The target was an SCP2 domain-containing protein from a Gemmatimonadota bacterium.

Target sequence: MLQVLSLRGLLEAIAPELTERLRKAKQATGEIGLRVRGETVGLAWDGERLTVGEGKGDWVEIGQDGVMKMVLGLVPVEQVVEGEREDVAMLRAAFPVQGTATGVWG

Starting nanobody (VHH), numbered sequentially along the chain: QVQLVEYGGGSVQAGGYLRLSCVASGSISSFFAIGWYRQAPGKERELVASIVGRGYPLYADSVKGRFTISRDNAKNTVYLQMNSLKPEDTAVYYCAATLRDYPGEFYWGQGTQVTVSS

Predicted complex (target, then binder):
Amino acid sequence: MLQVLSLRGLLEAIAPELTERLRKAKQATGEIGLRVRGETVGLAWDGERLTVGEGKGDWVEIGQDGVMKMVLGLVPVEQVVEGEREDVAMLRAAFPVQGTATGVWG
Amino acid sequence: QVQLVEYGGGSVQAGGYLRLSCVASGSISSFFAIGWYRQAPGKERELVASIVGRGYPLYADSVKGRFTISRDNAKNTVYLQMNSLKPEDTAVYYCAATLRDYPGEFYWGQGTQVTVSS
């Protein structure tokens, strides 16, 4: 379905926007790894800036097709994170659903 | 409010090419994502290609290697170059965008028909 050429490259390319979303949400500091097809990339939020790194800590698995849906806001994060996780609040704040679209018909 | 208008749809033979344009009413630098979706009769709308963030391109597997998305910020225009077209690419193609600052808003064009005959 969707294919991500580089998870790290993608996350680095959107990190400024994710930072602004996390600031606006007043998101608690934290770290979480995202793992897709064996590649893990870490997201570290220090209250001011989101840093993309190697992801050496805890992580959640996301299906290959789920990354694009999450990034584009097509589905809630909970639909694409595999397994039961209680600590996805940072991901929810960084990747909000954008499911109601103005002007969509056809 | 954002308006998106698609151009360049039409009918071509399999193996042919088309270039779609999406012209935005505002600066595309304000978009978090802008790209192309398509919907064939009786099917759900699906992502084709999108540019996110600082210009990172994303492609559906079915079009990778055949389609190229690009943008021209000065013209507030996003392009989809579609090469090696197949009958399966027949659909209405929609331009869609989201804003950097306000998640929860998704803007769509009215669509342009692409028909690929065998």

All structures and outcomes below were computed with a structural model and, however plausible, have not been checked by experiment.

## Mutant 1

The CDR3 swap p.Thr98Ile was predicted to be tolerated, with no clear change. Binder Thr98 had both touched and hydrogen-bonded to target Gln98. Isoleucine, which has no hydroxyl, kept only the packing, suggesting that the bond was dispensable in this setting. The starting sequence remained the working design.

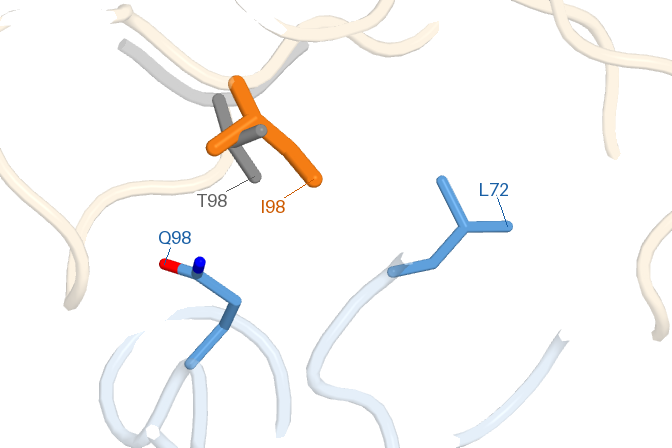
The p.Thr98Ile swap beside target Leu72 and Gln98, with the old side chain gray, the new one orange and target residues blue. Each close-up shows one of several predicted models, with close polar atoms joined by dashes; the text follows the consensus of the predictions, so the two can differ.

## Mutant 2

In CDR2, p.Ser50Pro was predicted to be severely damaging and was dropped. Serine had only grazed target Leu72, and proline merely brushed target Met68 and Leu72, so the contacts did not explain the loss. Proline's ring and missing amide hydrogen may have disturbed the binder's backbone.

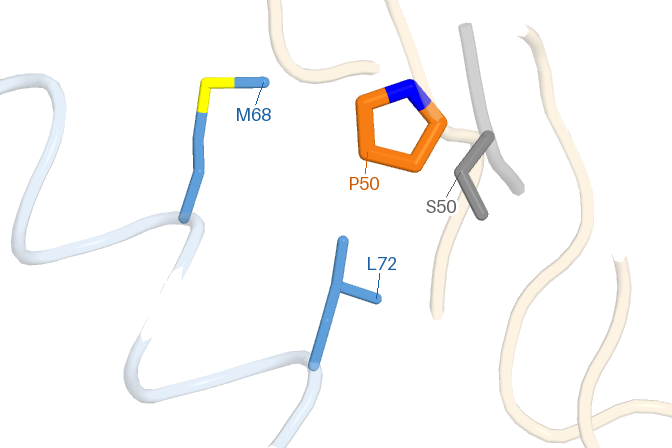
The p.Ser50Pro swap with target Met68 and Leu72.

## Mutant 3

The prediction for p.Leu58Asn was severely damaging. This CDR2 leucine had rested against Met68 on a target helix, whereas the mutant could not be placed reliably on the target. A polar amide probably made a poor partner for that greasy surface. Leucine stayed.

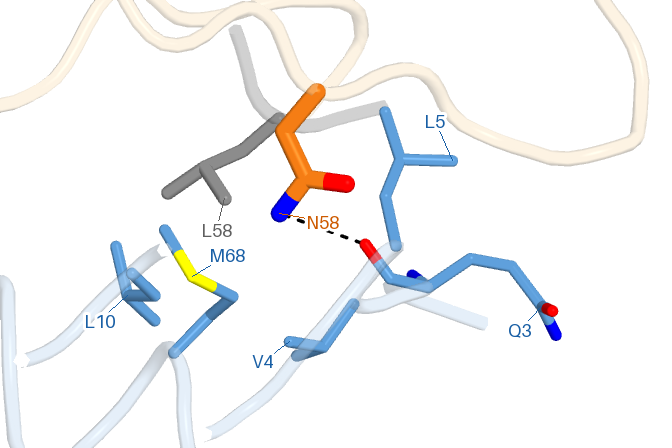
The p.Leu58Asn swap with target Gln3, Val4, Leu5, Leu10 and Met68.

## Mutant 4

Together, p.Phe32Tyr + p.Gly104Asn were predicted to be advantageous, and the mutant became the working design. In CDR1, Phe32 had lain against target Ile14, Glu17 and Val71. Tyrosine kept those contacts, reached target Arg21 and hydrogen-bonded to the backbone of target Val71. In CDR3, Asn104 only skimmed the target loop from Pro96 to Thr100, where glycine had also made little contact.

Elsewhere, binder Tyr37, Ser50 and Tyr59 gained packing against target Leu74, Leu72 and Gln3, respectively. Adding a hydroxyl while keeping the ring was a plausible source of the benefit, but neither swap was tested alone.

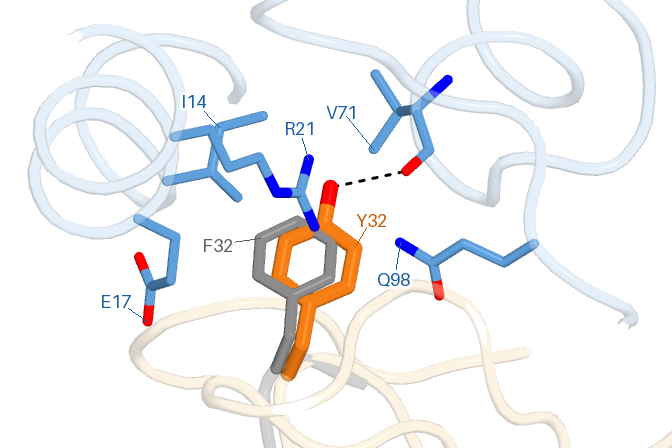
The p.Phe32Tyr swap among target Ile14, Glu17, Arg21, Val71 and Gln98.

## Mutant 5

The combination p.Gly53Thr + p.Leu58Gly + p.Asp101Thr was predicted to be severely damaging and was discarded. No dependable complex emerged. Binder Leu58 had been nestled among target Leu10, Met68 and Leu72, while binder Gly53 and Asp101 had scarcely met the target. Removing the leucine side chain was a likely cause, though the other swaps could have contributed.

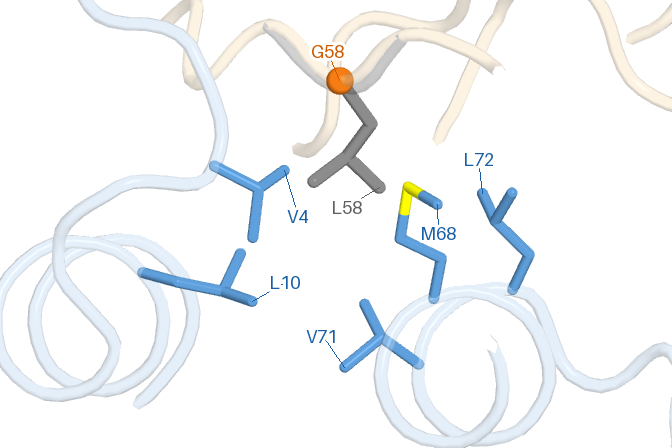
The p.Leu58Gly swap, laid onto the earlier design's pose, with target Leu10, Met68 and Leu72.

## Mutant 6

Tried on the updated working design, p.Thr98Ile was predicted to be damaging. It again removed the hydrogen bond to target Gln98 while preserving the packing, and it now touched target Leu72 too. The contacts did not show why a previously neutral swap carried a cost here, but the surrounding sequence seemed to matter. Threonine was retained.

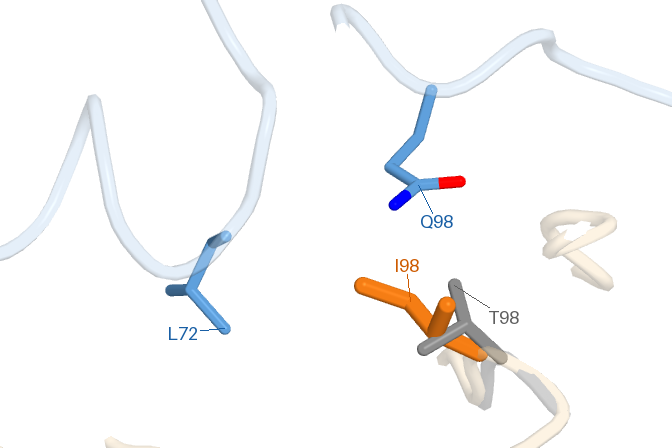
The p.Thr98Ile swap next to target Leu72 and Gln98.

## Mutant 7

At the end of CDR3, p.Tyr107Ile was predicted to be tolerated, making little difference. Neither side chain held a lasting contact with the target, which probably accounted for the indifference. The swap was not carried forward.

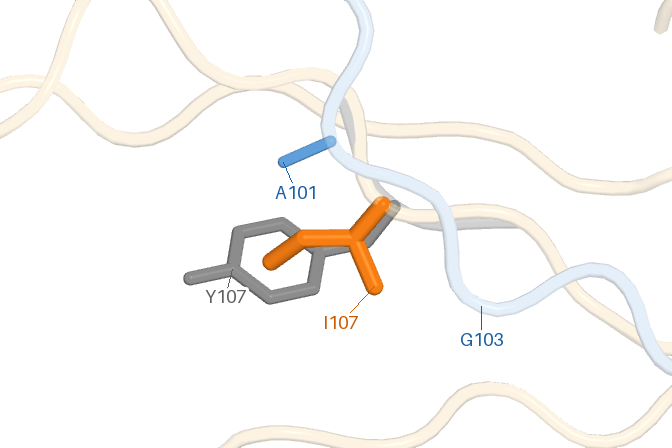
The p.Tyr107Ile swap with target Ala101 and Gly103.

## Mutant 8

A severely damaging effect was predicted for p.Tyr32Gln. Tyrosine had spanned target Ile14, Glu17, Arg21 and Val71, and with glutamine the binder had no trustworthy placement. Glutamine can form hydrogen bonds, but it presumably could not replace the broad ring lying between the target helices. Tyrosine stayed.

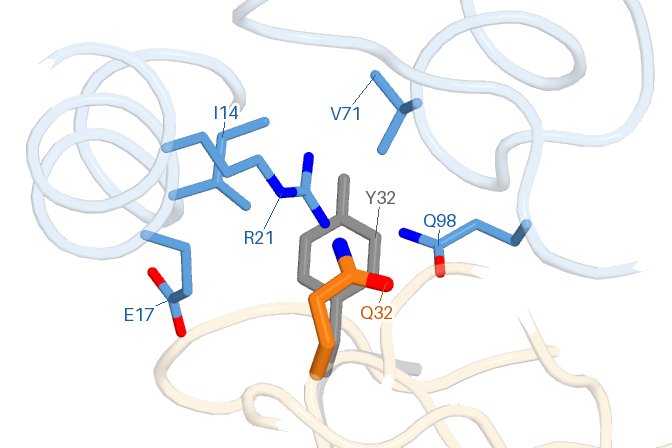
The p.Tyr32Gln swap with target Ile14, Glu17, Arg21 and Val71.

## Mutant 9

The swap p.Leu58Phe was predicted to be severely damaging and was rejected. Phenylalanine still met target Leu10 and Met68 but exchanged target Leu72 for Val71. Taken with the asparagine and glycine mutants, this suggested that hydrophobicity alone was insufficient and that the site favored leucine's size and branched shape.

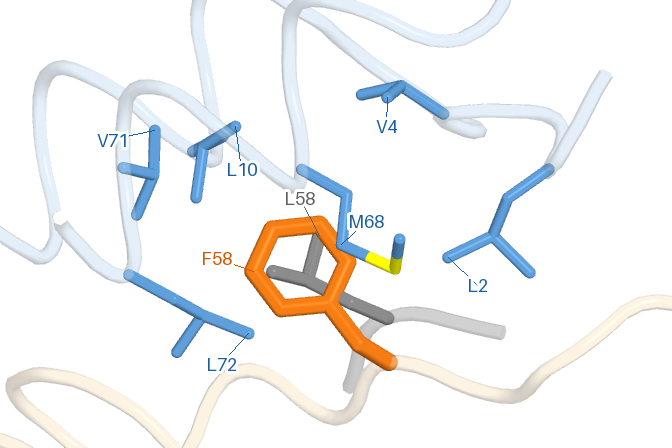
The p.Leu58Phe swap among target Leu10, Met68, Val71 and Leu72.

## Mutant 10

For p.Tyr32Gly + p.Asn104Phe + p.Phe106Ser, the predicted effect was severely damaging, and none was kept. The complex could not be modelled with confidence. The swaps removed the binder's ring at position 32 and the CDR3 ring that had covered target Leu74, Gln98 and Gly99, while adding bulk at lightly engaged binder position 104. Their separate costs were unknown.

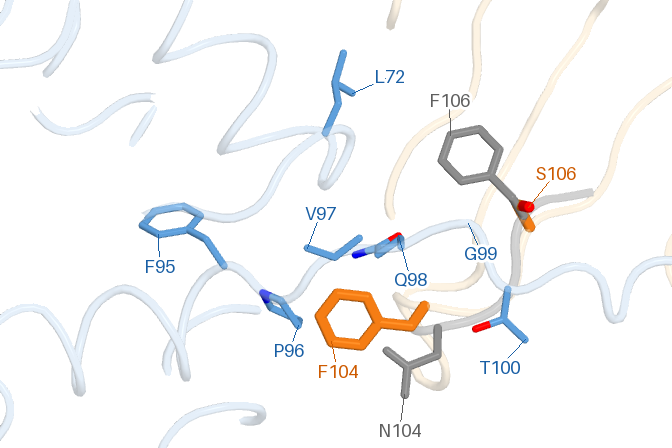
The p.Asn104Phe + p.Phe106Ser swaps, laid onto the earlier design's pose, with target Leu72 and Phe95 through Thr100.

## Mutant 11

The CDR2 set p.Arg54Leu + p.Pro57Leu + p.Tyr59Phe was predicted to be damaging and was set aside. Binder Leu54 kept the backbone bond to target Ala13 and packed against Ala13 and Pro16, but lost arginine's hydrogen bond to the target Glu12 backbone. Binder position 57 stayed marginal, and Phe59 lost tyrosine's packing against target Gln3. Contacts with target Val71, Leu72 and Leu74 also thinned elsewhere, so the losses may have outweighed the new packing.

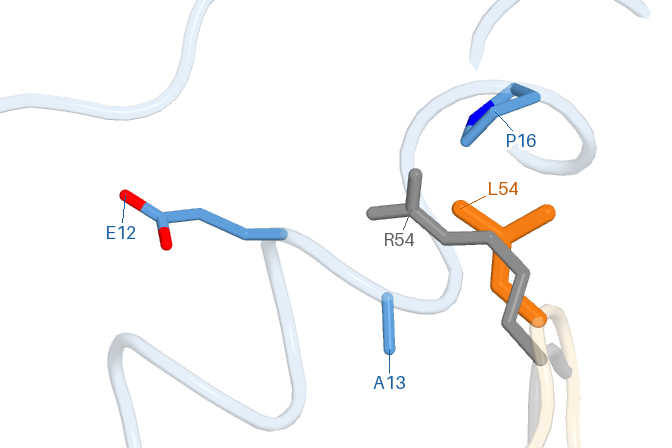
The p.Arg54Leu swap with target Glu12, Ala13 and Pro16.

## Mutant 12

Also in CDR2, p.Ser50Ala + p.Gly53Ser + p.Tyr59Ser was predicted to be damaging and was not adopted. Binder Ala50 still touched target Leu72, while Ser59 largely let go of target Gln3. Unlike the loosely engaged glycine, binder Ser53 pressed against target Ile14 and hydrogen-bonded to target Glu17 and the Ala13 backbone. However, binder Tyr32 lost target Ile14, and binder Arg54 lost its bond to target Ala13. The new serine may have competed with its neighbors.

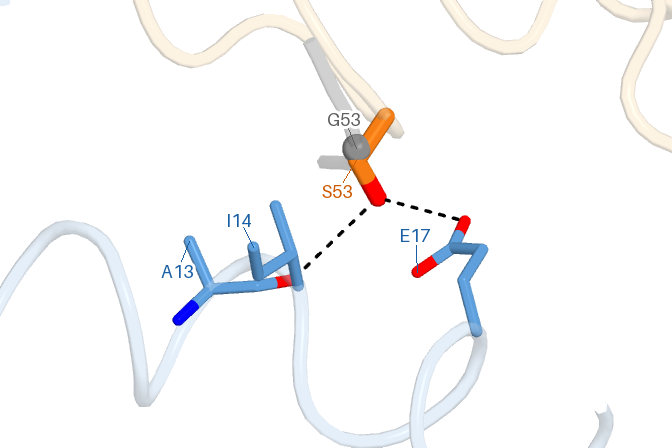
The p.Gly53Ser swap beside target Ala13, Ile14 and Glu17.

## Mutant 13

On its own, p.Phe106Arg was predicted to be advantageous, and it entered the working design. The CDR3 phenylalanine had lain against target Leu74, Gln98 and Gly99. Arginine kept the packing with Gln98 and Gly99 and added hydrogen bonds to the target backbone at Leu72 and Gln98. Exposed carbonyls there probably suited a long hydrogen-bond donor better than a nonpolar ring. Binder Leu47 and Lys64 also gained contact with target Met68 and Gln3, respectively.

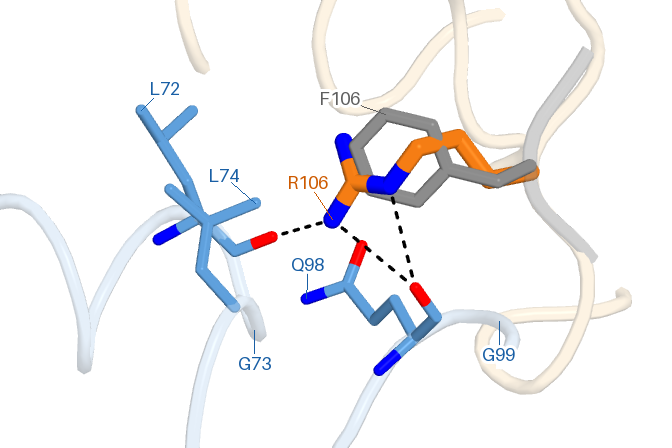
The p.Phe106Arg swap with target Leu72, Gly73, Leu74, Gln98 and Gly99.

## Mutant 14

The prediction for p.Arg54Gly + p.Thr98Ile + p.Tyr102Gly was advantageous, and all three joined the working design. Binder Gly54 gave up the backbone bond to target Ala13, and Ile98 kept its packing against target Gln98 without threonine's hydrogen bond. Binder position 102 had no stable contact before or after.

The gains appeared elsewhere: binder Asp101 formed a salt bridge with target Lys24, and binder Asn104 settled against target Pro96 and Gln98, although a few other contacts lapsed. The glycines may have let the loops rearrange, but no single swap could be credited.

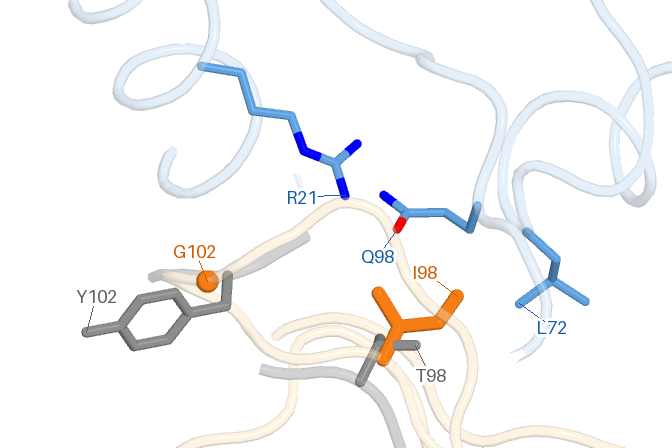
The p.Thr98Ile + p.Tyr102Gly swaps with target Arg21, Leu72 and Gln98.

## Mutant 15

In CDR2, p.Tyr56Trp was predicted to be tolerated, with no evident gain, so tyrosine stayed. Both rings covered target Gly9, Leu10 and Ala13. Tryptophan replaced the hydrogen bond to the target Ser6 backbone with packing against that residue, suggesting that a larger ring could make up for the missing hydroxyl.

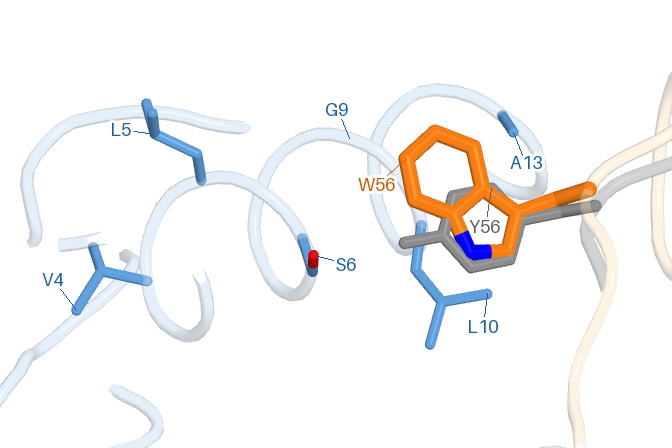
The p.Tyr56Trp swap with target Ser6, Gly9, Leu10 and Ala13.

## Mutant 16

The pair p.Gly54Asp + p.Ile98Phe was predicted to be severely damaging and was dropped. Binder Asp54 remained at the fringe, near target Ala13, and Phe98 still touched target Gln98. However, binder Arg100 lost its salt bridge and packing with target Glu17, and binder Asn104 left target Pro96. Either a negative charge near target Glu17 or a bulky ring at the base of CDR3 could have been responsible.

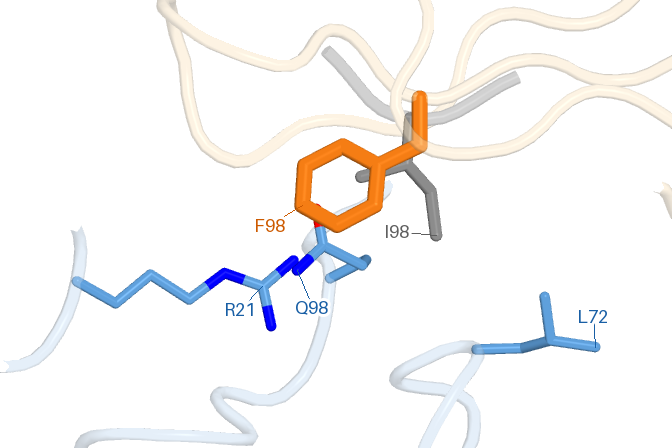
The p.Ile98Phe swap with target Arg21, Leu72 and Gln98.

## Mutant 17

A damaging outcome was predicted for p.Ala33Asp + p.Val52Ile, leaving the working design unchanged. Binder Ile52 kept target Ile14 and added Val71. In CDR1, Asp33 pressed against target Leu72, which alanine had only brushed, probably at a cost for putting charge on a nonpolar surface. Binder Ser50 lost that leucine, and binder Arg100 lost its salt bridge to target Glu17. The effects of the two swaps were not separated.

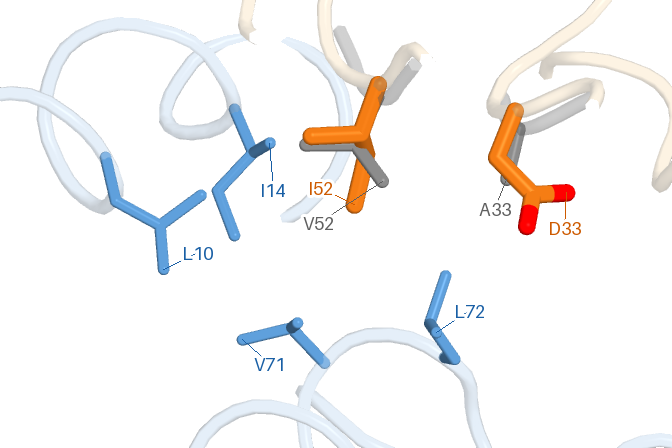
The p.Ala33Asp + p.Val52Ile swaps with target Leu10, Ile14, Val71 and Leu72.

## Mutant 18

Combined, p.Tyr32Arg + p.Glu105Thr were predicted to be damaging and were not kept. Binder Arg32 formed a salt bridge with target Glu17 and bonded to the target backbone at Val71 and Ala94. It also lost tyrosine's packing against target Ile14 and Val71 and sat near the like charge of target Arg21.

Binder Thr105 preserved glutamate's contacts with target Gln98 and Ala101, while CDR2 lost some packing along target Leu10, Ala13 and Ile14. The arginine therefore seemed the likelier cause, though it was not tested alone.

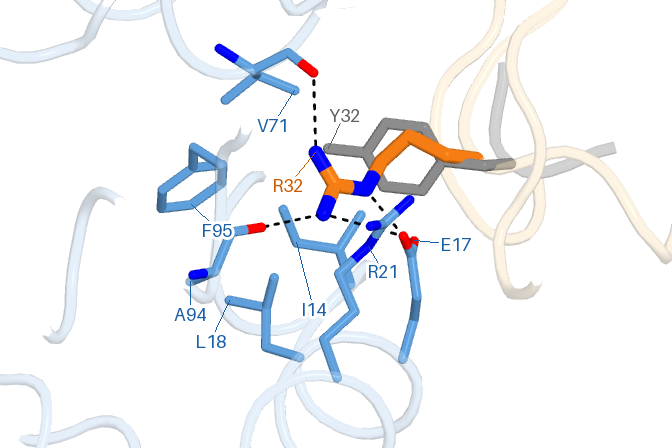
The p.Tyr32Arg swap with target Ile14, Glu17, Arg21, Val71, Ala94 and Phe95.

## The resulting design

The best design overall was mutant 14, predicted to be highly advantageous relative to the start. It carried p.Phe32Tyr + p.Arg54Gly + p.Thr98Ile + p.Tyr102Gly + p.Gly104Asn + p.Phe106Arg, and its interface was modelled with confidence.

Final sequence: QVQLVEYGGGSVQAGGYLRLSCVASGSISSFYAIGWYRQAPGKERELVASIVGGGYPLYADSVKGRFTISRDNAKNTVYLQMNSLKPEDTAVYYCAAILRDGPNERYWGQGTQVTVSS

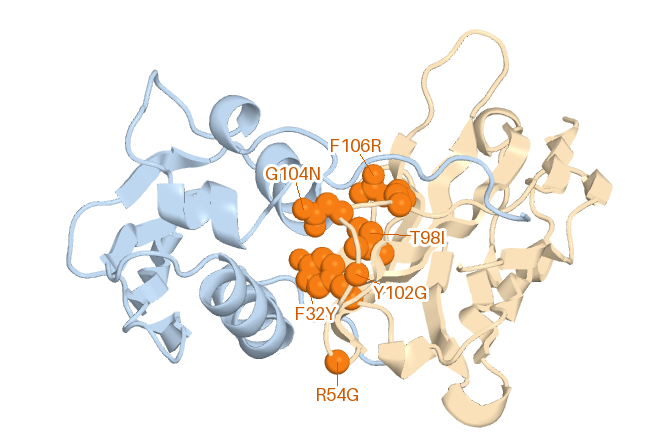
The whole final complex, with the target pale blue, the binder pale orange and side chains that differ from the start as orange spheres.

## What the predictions favored

Against the target helices, the predictions favored well-fitted aromatic and aliphatic side chains. These were tyrosine at binder position 32, between target Ile14 and Val71; leucine at binder position 58, against target Leu10, Met68 and Leu72; and tyrosine or tryptophan at binder position 56.

Along the target loop around Gln98, they favored hydrogen bonds to the backbone, with binder Arg106 the only benefit isolated by a single swap. The best design also paired binder Arg100 with target Glu17 and binder Asp101 with target Lys24. Binder position 98 accepted threonine or isoleucine, depending on the surrounding sequence.

The predictions disfavored losing the ring at binder position 32, placing a polar or aromatic residue at 58, and introducing proline at 50. Less certainly, because the swaps came in groups, they argued against aspartate at binder positions 33 and 54, glycine at 58, phenylalanine at 98, and new contacts gained at the expense of established packing or the salt bridge to target Glu17.